The starting design is a 90-residue helical minibinder that rests its second, third and fourth helices against a PD-(D/E)XK endonuclease-like domain-containing protein from Halobacteria. All structures and binding outcomes described here come from computation, not experiment.

Target sequence: MSRTEYATAAHYEYDKQLARAAIEAYFSTGPGLDHVRGSILTEVELECERDGIFLHGYADNVVRTDDGLQIIDYKPSVRYELSTSDRAKEKLREHLAGEDYHPRIVKSAIQVATYIEGIQNTSVYEPGMEVVFTYYGLLANTDLEKSTAGVRPRVSGYGRDVEETYYSEEETIWGLIQRAHDGIRENNFEPIQWDAIRENACDRCDYRSMCTDALAEEVQF

Starting binder sequence: KEEVLEILRSLEPDASPAARELIRYFERLIRAAESDAGVRLLARPALIFLIAIDLPESTEEDYEEAARRFRESPRGAFDWLIRRRRARAR

Structure prediction before any mutation:
């Protein structure tokens, strides 16, 4: 790619500095070396069952820590994911009560439940181990819009541990899981978002088997 | 080890200059890696960084699709990246 494929020489130099900053943020000042050195499982399939509901997903990375296991899910940012804030917990409760619609954080919460419960069914887990779930935003503190103003890129990652939110909201989250499962079983699924769900669920999504032709007993992330 | 290196090397013809520097950096890390789990892990952050550099208008939905394809096959995710890059170049 030549420099003429960039808007300006400054834009091209910024992209080079962004790439270097991202690498340094993860490996030099962030947890990258710890994530790689401690990794014991990658792209691991996790499964769990509760009250006849099956959950299924794939964890990006599992790291052995001093106190147990850390499940890490890598994203560019963590804007829409479960968090420790009171507002995040409120969103889960609002969604369950039908008072508002928060599908992204609910999907994230179900993913967290799947991975935390699923890791306990693996051979790497031993009773008494602490299980941490971390969303890691590799580019979470990058201002891509400011790059065109000539400001040097600043990158730092952001790890967000959410297992305590899962345990404090466990009943709410499993209520959300149950509601989604009951809707599928009763064929109450409305098609308003069906094409999006179908495209995202095809092989590896929580709702993979919710097509119009079939009932699903399995939820996958 | 060899599979991940082959995948990254196959990206260079279609990668931007900035993305090529990132690819070479990850190749050095992978060559230095001592475990298979560590080598496989490196491809996941590499995918995210490459999307951010070469497809800067990507949405959260695009990153989720890349993640799904990567879970099925790392090669499939990088092939998806190449197709998106070529379509953008039109």
């Amino acid at each position: 790619m030549s420099r003429t494929e960039y808007a300006t020489a400054a834009h091209y130099e910024y992209d080079k500095q962004l790439a270097r900053a991202a690498i340094e943020a993860y490996f030099s000042t962030g947890p990258g070396l710890d994530h790689v050195r401690g990794s014991i499982l990658t792209e691991v399939e996790l499964e769990c069952e509760r009250d006849g509901i099956f959950l299924h997903g794939y964890a990006d990375n599992v790291v052995r820590t001093d106190d147990g296991l850390q499940i890490i899910d890598y994203k560019p940012s963590v804007r829409y994911e479960l968090s420790t804030s009171d507002r995040a917990k409120e969103k889960l409760r609002e969604h369950l009560a039908g008072e508002d619609y928060h599908p992204r954080i609910v999907k994230s919460a179900i993913q967290v439940a799947t991975y935390i419960e699923g890791i306990q069914n693996t051979s790497v887990y031993e009773p008494g181990m602490e299980v941490v779930f971390t969303y890691y935003g590799l580019l979470a503190n990058t201002d891509l819009e400011k790059s065109t103003a000539g400001v040097r890129p600043r990158v730092s990652g952001y790890g967000r541990d959410v297992e305590e939110t899962y345990y404090s909201e466990e009943e709410t989250i499993w209520g959300l899981i149950q509601r989604a499962h009951d809707g599928i079983r009763e064929n109450n699924f409305e098609p308003i978002q069906w094409d999006a769900i179908r495209e995202n669920a095809c092989d590896r999504c929580d709702y993979r088997s919710m097509c119009t032709d079939a009932l699903a007993e399995e939820v996958q992330f | 080890k060899e599979e991940v290196l082959e995948i990254l090397r196959s990206l260079e013809p279609d990668a931007s200059p900035a993305a090529r520097e990132l690819i070479r950096y990850f190749e050095r890390l992978i060559r230095a890696a001592e475990s298979d789990a560590g080598v496989r892990l490196l491809a996941r952050p590499a995918l995210i960084f490459l999307i951010a550099i070469d497809l800067p208008e990507s949405t959260e939905e695009d990153y989720e699709e890349a993640a799904r394809r990567f879970r099925e096959s790392p090669r499939g995710a990088f092939d998806w990246l190449i197709r998106r890059r070529r379509a953008r170049a039109r």

Binder helix 2 follows a helical stretch of the target from Y12 to F27. Helix 3 covers a largely hydrophobic surface that includes target Y26, V36, Y74 and L138, and helix 4 reaches target E43, P76 and Y80. Below, residues belong to the binder unless marked as the target's, and the parent is the best design so far.

The first mutant combines A37E and L41V in helix 3, where A37 touches target S39 and L41 meets target H35, V36, N61 and Y74. Predicted affinity rises, and both mutations are kept. E37 extends along target S39, I40, L41 and T42, while V41 gives up target Y74. Nearby, R40 gains target T42 and R44 pairs with target E43. Broader coverage of this strand may explain the gain, though neither mutation is tested alone.

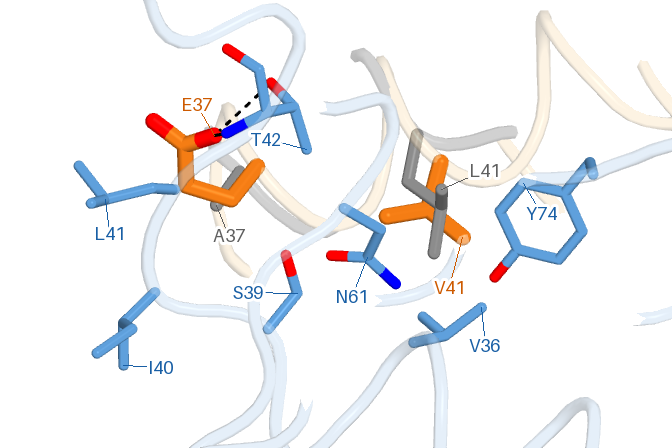
A37E and L41V near target V36, S39 to T42, N61 and Y74, with old side chains gray, new ones orange and target residues blue. Each close-up shows one of several predicted models, with close polar atoms joined by dashes; the text goes by what most predictions agree on, which may be fewer bonds.

D14E and I82R change positions in helices 1 and 5 that make no lasting contact with the target. The mutant outperforms the parent in silico and replaces it. Neither new side chain engages the target, so the contacts do not explain the improvement.

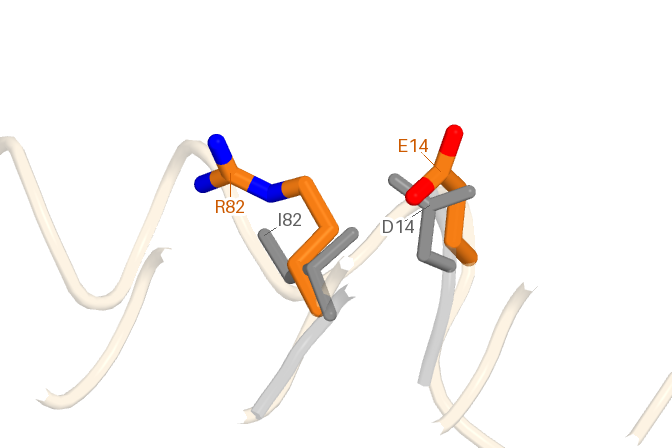
D14E and I82R, with no target residue near enough to be drawn.

E37A shortens the side chain lying along target S39 to T42, while Y63F removes a hydroxyl from the ring on target P76. Predicted affinity falls sharply. F63 keeps its contact, but A37 only grazes target S39 and T42, making lost strand coverage the likelier cause.

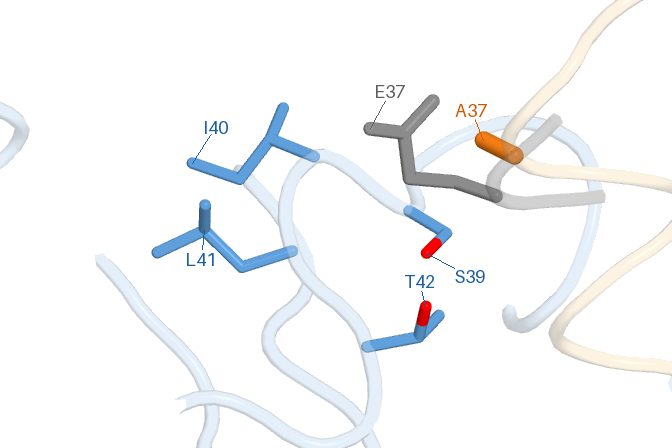
E37A beside target S39, I40, L41 and T42.

E60M replaces a helix 4 glutamate that rests on target Y80, close to the like charge of target E81. The mutation is predicted to be deleterious. Methionine contacts target P76 instead, suggesting that relief from repulsion does not repay the loss of the tyrosine contact.

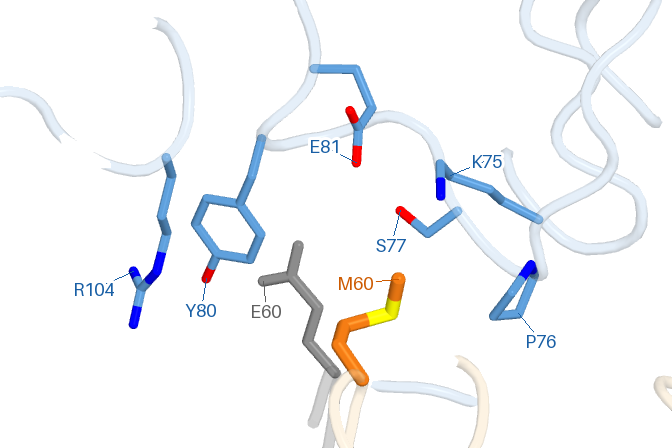
E60M among target residues including P76, Y80 and E81.

In helix 2, L29F puts an aromatic ring where leucine meets target F27. This mutant underperforms by a wide margin in silico. F29 still touches target F27, but Y25 no longer does, so the larger ring may displace its neighbor.

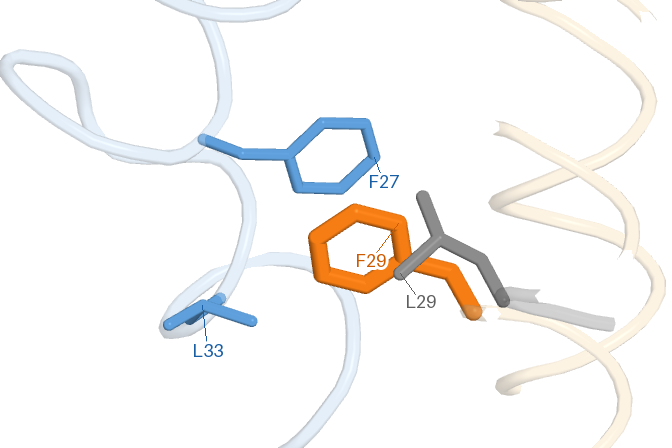
L29F with target F27 and L33.

R44E reverses a charge that pairs with target D60 beside target Y74, and I53Y enlarges the residue on target A19. Predicted affinity drops steeply, and the binder cannot be placed reliably. Repulsion from the aspartate and crowding at the alanine are both plausible causes.

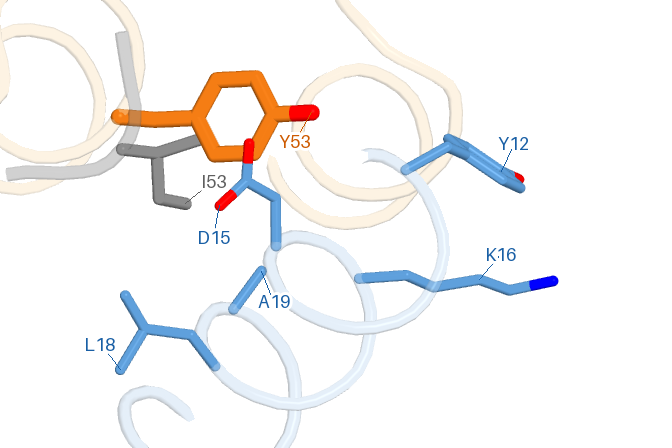
I53Y laid onto the parent's pose, near target D15, L18 and A19.

E21D shortens a residue that touches target K16 and forms a salt bridge with target R20; P45F replaces a proline against target Y26 and L138. The pair is predicted to be strongly deleterious, and no well-defined binding mode emerges. Aspartate may fall short of the arginine, or the rigid phenyl ring may not fit.

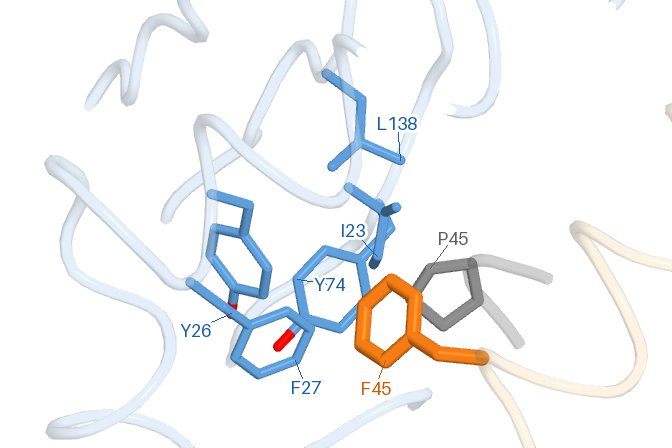
P45F amid target I23, Y26, F27, Y74 and L138.

P17Y and L22M alter helix 2 residues that contact target Y12 and A19, respectively. The mutant greatly underperforms the parent in silico. Both contacts survive, with Y17 adding target K16 and M22 adding target I23, so the contacts leave the loss unexplained. Touching more residues need not mean fitting better.

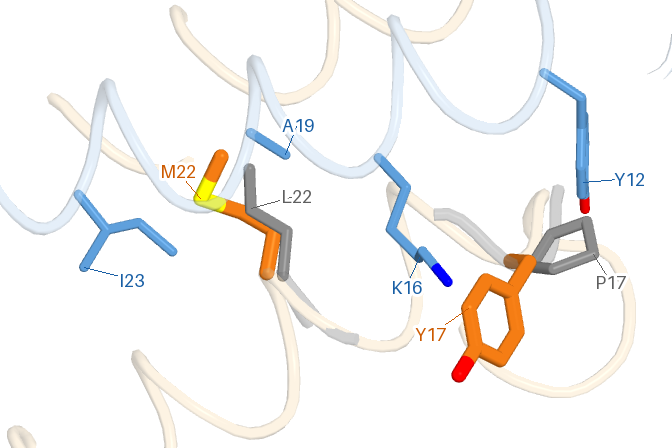
P17Y and L22M along target Y12, K16, A19 and I23.

In the same helix, A18V enlarges an alanine against target D15 and K16, and L22P replaces the leucine on target A19. Predicted affinity falls far below the parent's. V18 adds target Y6 and Y12, while P22 shifts to target I23. Proline lacks a backbone amide hydrogen and valine is a poor helix former, so either could distort the helix.

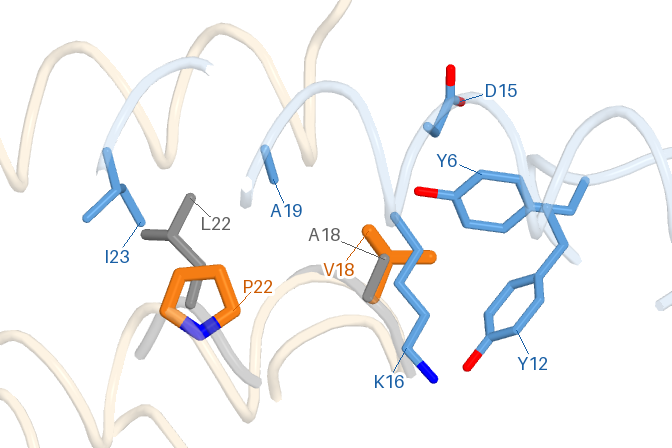
A18V and L22P with target Y6, Y12, D15, K16, A19 and I23.

I48V trims one carbon from a helix 3 residue nestled against target Y74, K75, P76 and L138. The change is predicted to be highly deleterious. Valine retains only target P76 and L138, which suggests that isoleucine's extra reach is needed to fill this site.

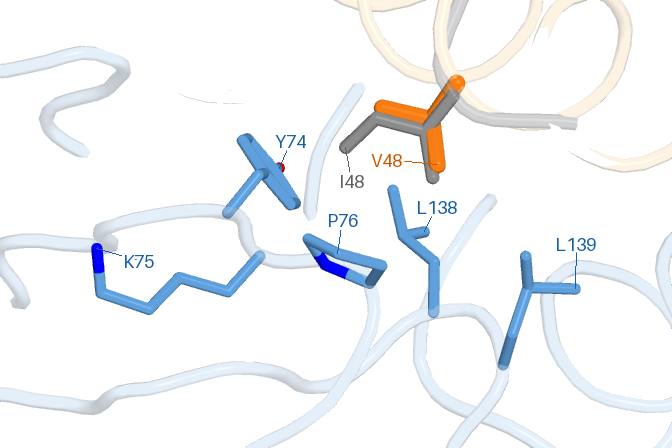
I48V against target Y74, K75, P76, L138 and L139.

E37P replaces the glutamate along target S39 to T42, and R84Q changes a helix 5 residue with no persistent target contact. A large fall in predicted affinity follows. P37 reaches only target S39 and I40, and Q84 stays off the interface. As with alanine at position 37, reduced strand coverage is a likely contributor.

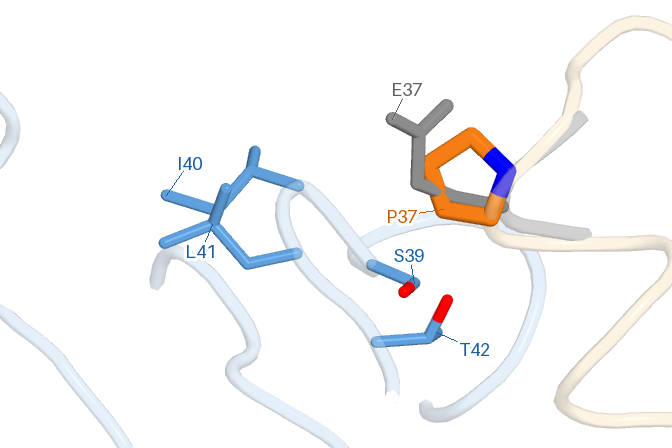
E37P next to target S39, I40, L41 and T42.

E21D, at the position facing target K16 and R20, is now paired with Y25F, which alters the ring on target I23 and F27. The mutant underperforms severely in silico, leaving its placement uncertain. Both mutants carrying D21 fare poorly, hinting that glutamate's length matters, but neither isolates it.

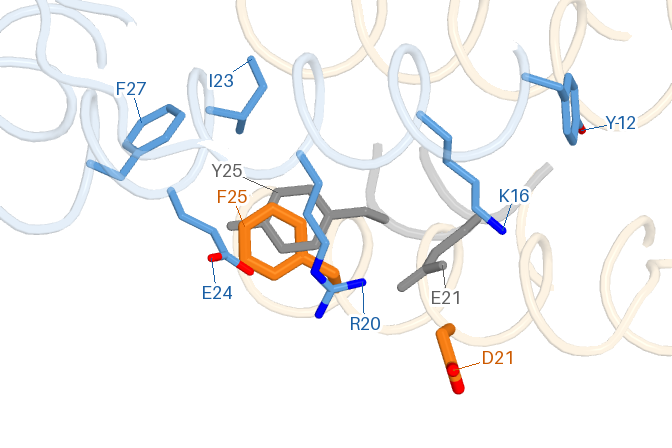
E21D and Y25F opposite target K16, R20, I23 and F27.

F49E introduces a charge where phenylalanine contacts target A22, L138 and L139, while E60Q neutralizes the residue by target Y80 and E81. Together they are predicted to be very deleterious, and no dependable complex is modelled. The cost of burying a carboxylate among nonpolar side chains is the likeliest reason, although Q60 may contribute.

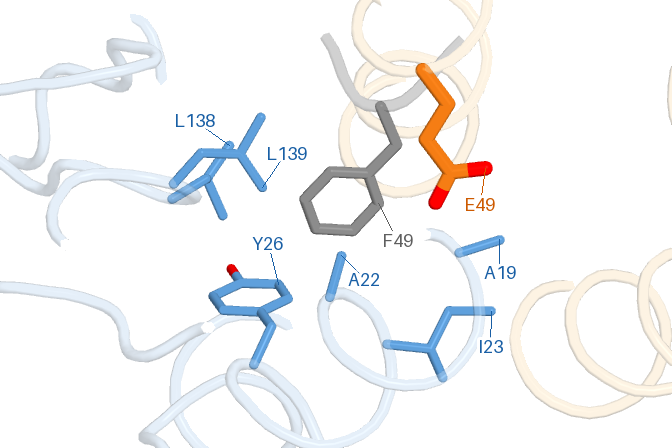
F49E laid onto the parent's pose, near target A22, L138 and L139.

I48T and I53V shrink two isoleucines, the first against target Y74 to P76 and L138, the second against target A19. Predicted affinity plunges, and the binder has no clear docking position. Lost hydrophobic bulk probably matters, in line with I48V.

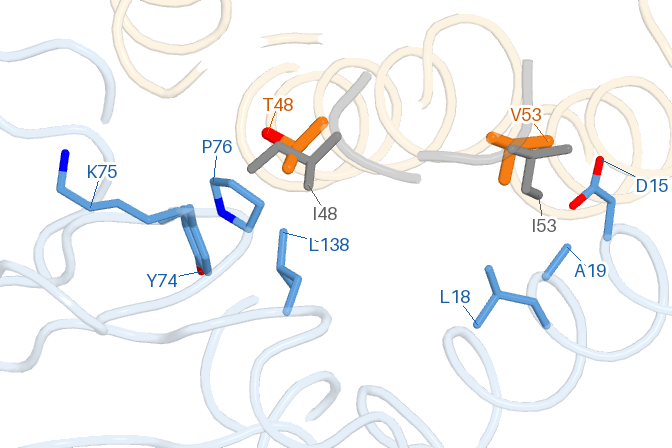
I48T and I53V with target residues including A19, Y74, P76 and L138.

F70D exchanges the helix 4 ring lying on target E43 for aspartate. In silico, the mutant underperforms heavily. D70 puts a negative charge beside that glutamate, and repulsion plus lost packing apparently outweigh the salt bridges that R44 and R71 now make to it.

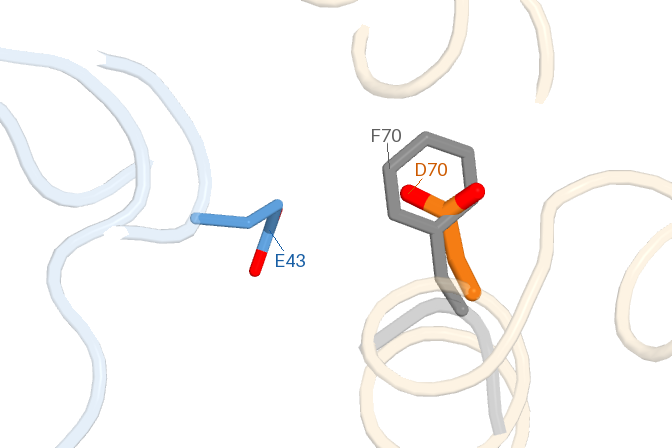
F70D beside target E43.

R40K changes the arginine on target T42, and L42F enlarges the leucine against target F27 and V36. The combination is predicted to be severely deleterious, with no trustworthy arrangement of the two chains. Crowding near target F27 is possible, as with L29F, but an effect of the lysine cannot be excluded.

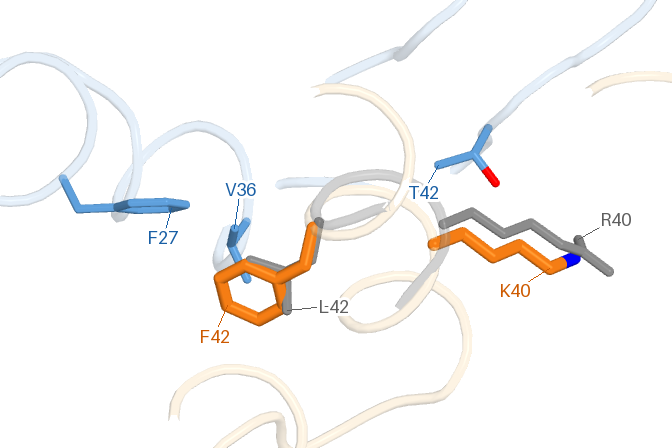
R40K and L42F with target F27, V36 and T42.

P45L substitutes leucine for the helix 3 proline on target Y26 and L138. Predicted affinity rises substantially, and this mutant becomes the parent. L45 keeps both contacts and adds target F27 and Y74. Elsewhere, L22 gains target I23 and R44 pairs with target E43, though V41 and R44 lose some packing. Leucine probably fills the aromatic-lined pocket and may regularize the helix. The earlier phenylalanine may have been too bulky here, or undone by the accompanying E21D.

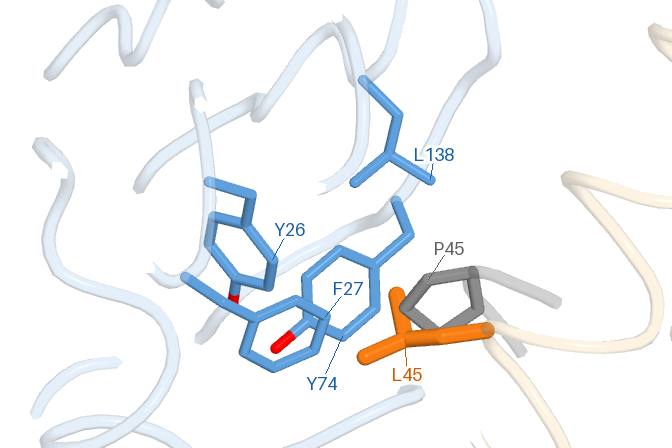
P45L among target Y26, F27, Y74 and L138.

The best design carries D14E, A37E, L41V, P45L and I82R. It far outperforms the starting design in silico, and its interface is modelled with confidence.

Final binder sequence: KEEVLEILRSLEPEASPAARELIRYFERLIRAAESDEGVRVLARLALIFLIAIDLPESTEEDYEEAARRFRESPRGAFDWLRRRRRARAR

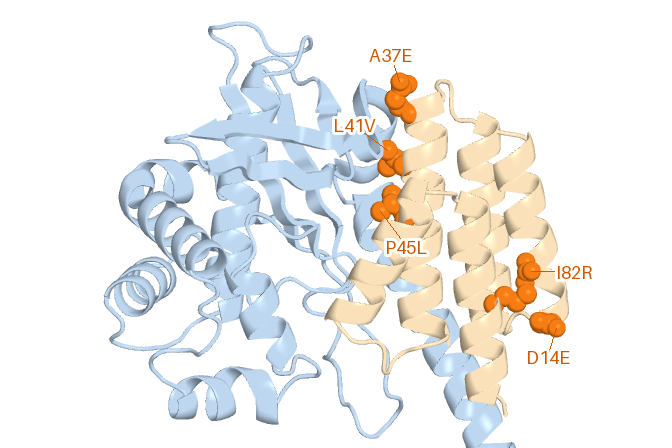
The final complex, with the target pale blue, the binder pale orange and side chains that differ from the start shown as orange spheres.

Against this target, the predictions favor a closely fitted hydrophobic face on helix 3. The clearest evidence supports leucine at 45, among target Y26, F27, Y74 and L138, and isoleucine at 48, against target Y74 and L138. Single mutations also favor leucine over phenylalanine at 29, phenylalanine over aspartate at 70, and glutamate over methionine at 60. Paired mutations give less direct support for nonpolar L42, F49 and I53, and for long polar side chains around them: E37 along target S39, I40 and T42, E21 toward target R20, and R44 toward target E43 and D60. The predictions disfavor shrinking position 48, adding aromatic bulk around target F27, and placing acids against the target's carboxylates or hydrophobic patch, and probably also proline at 22 or 37.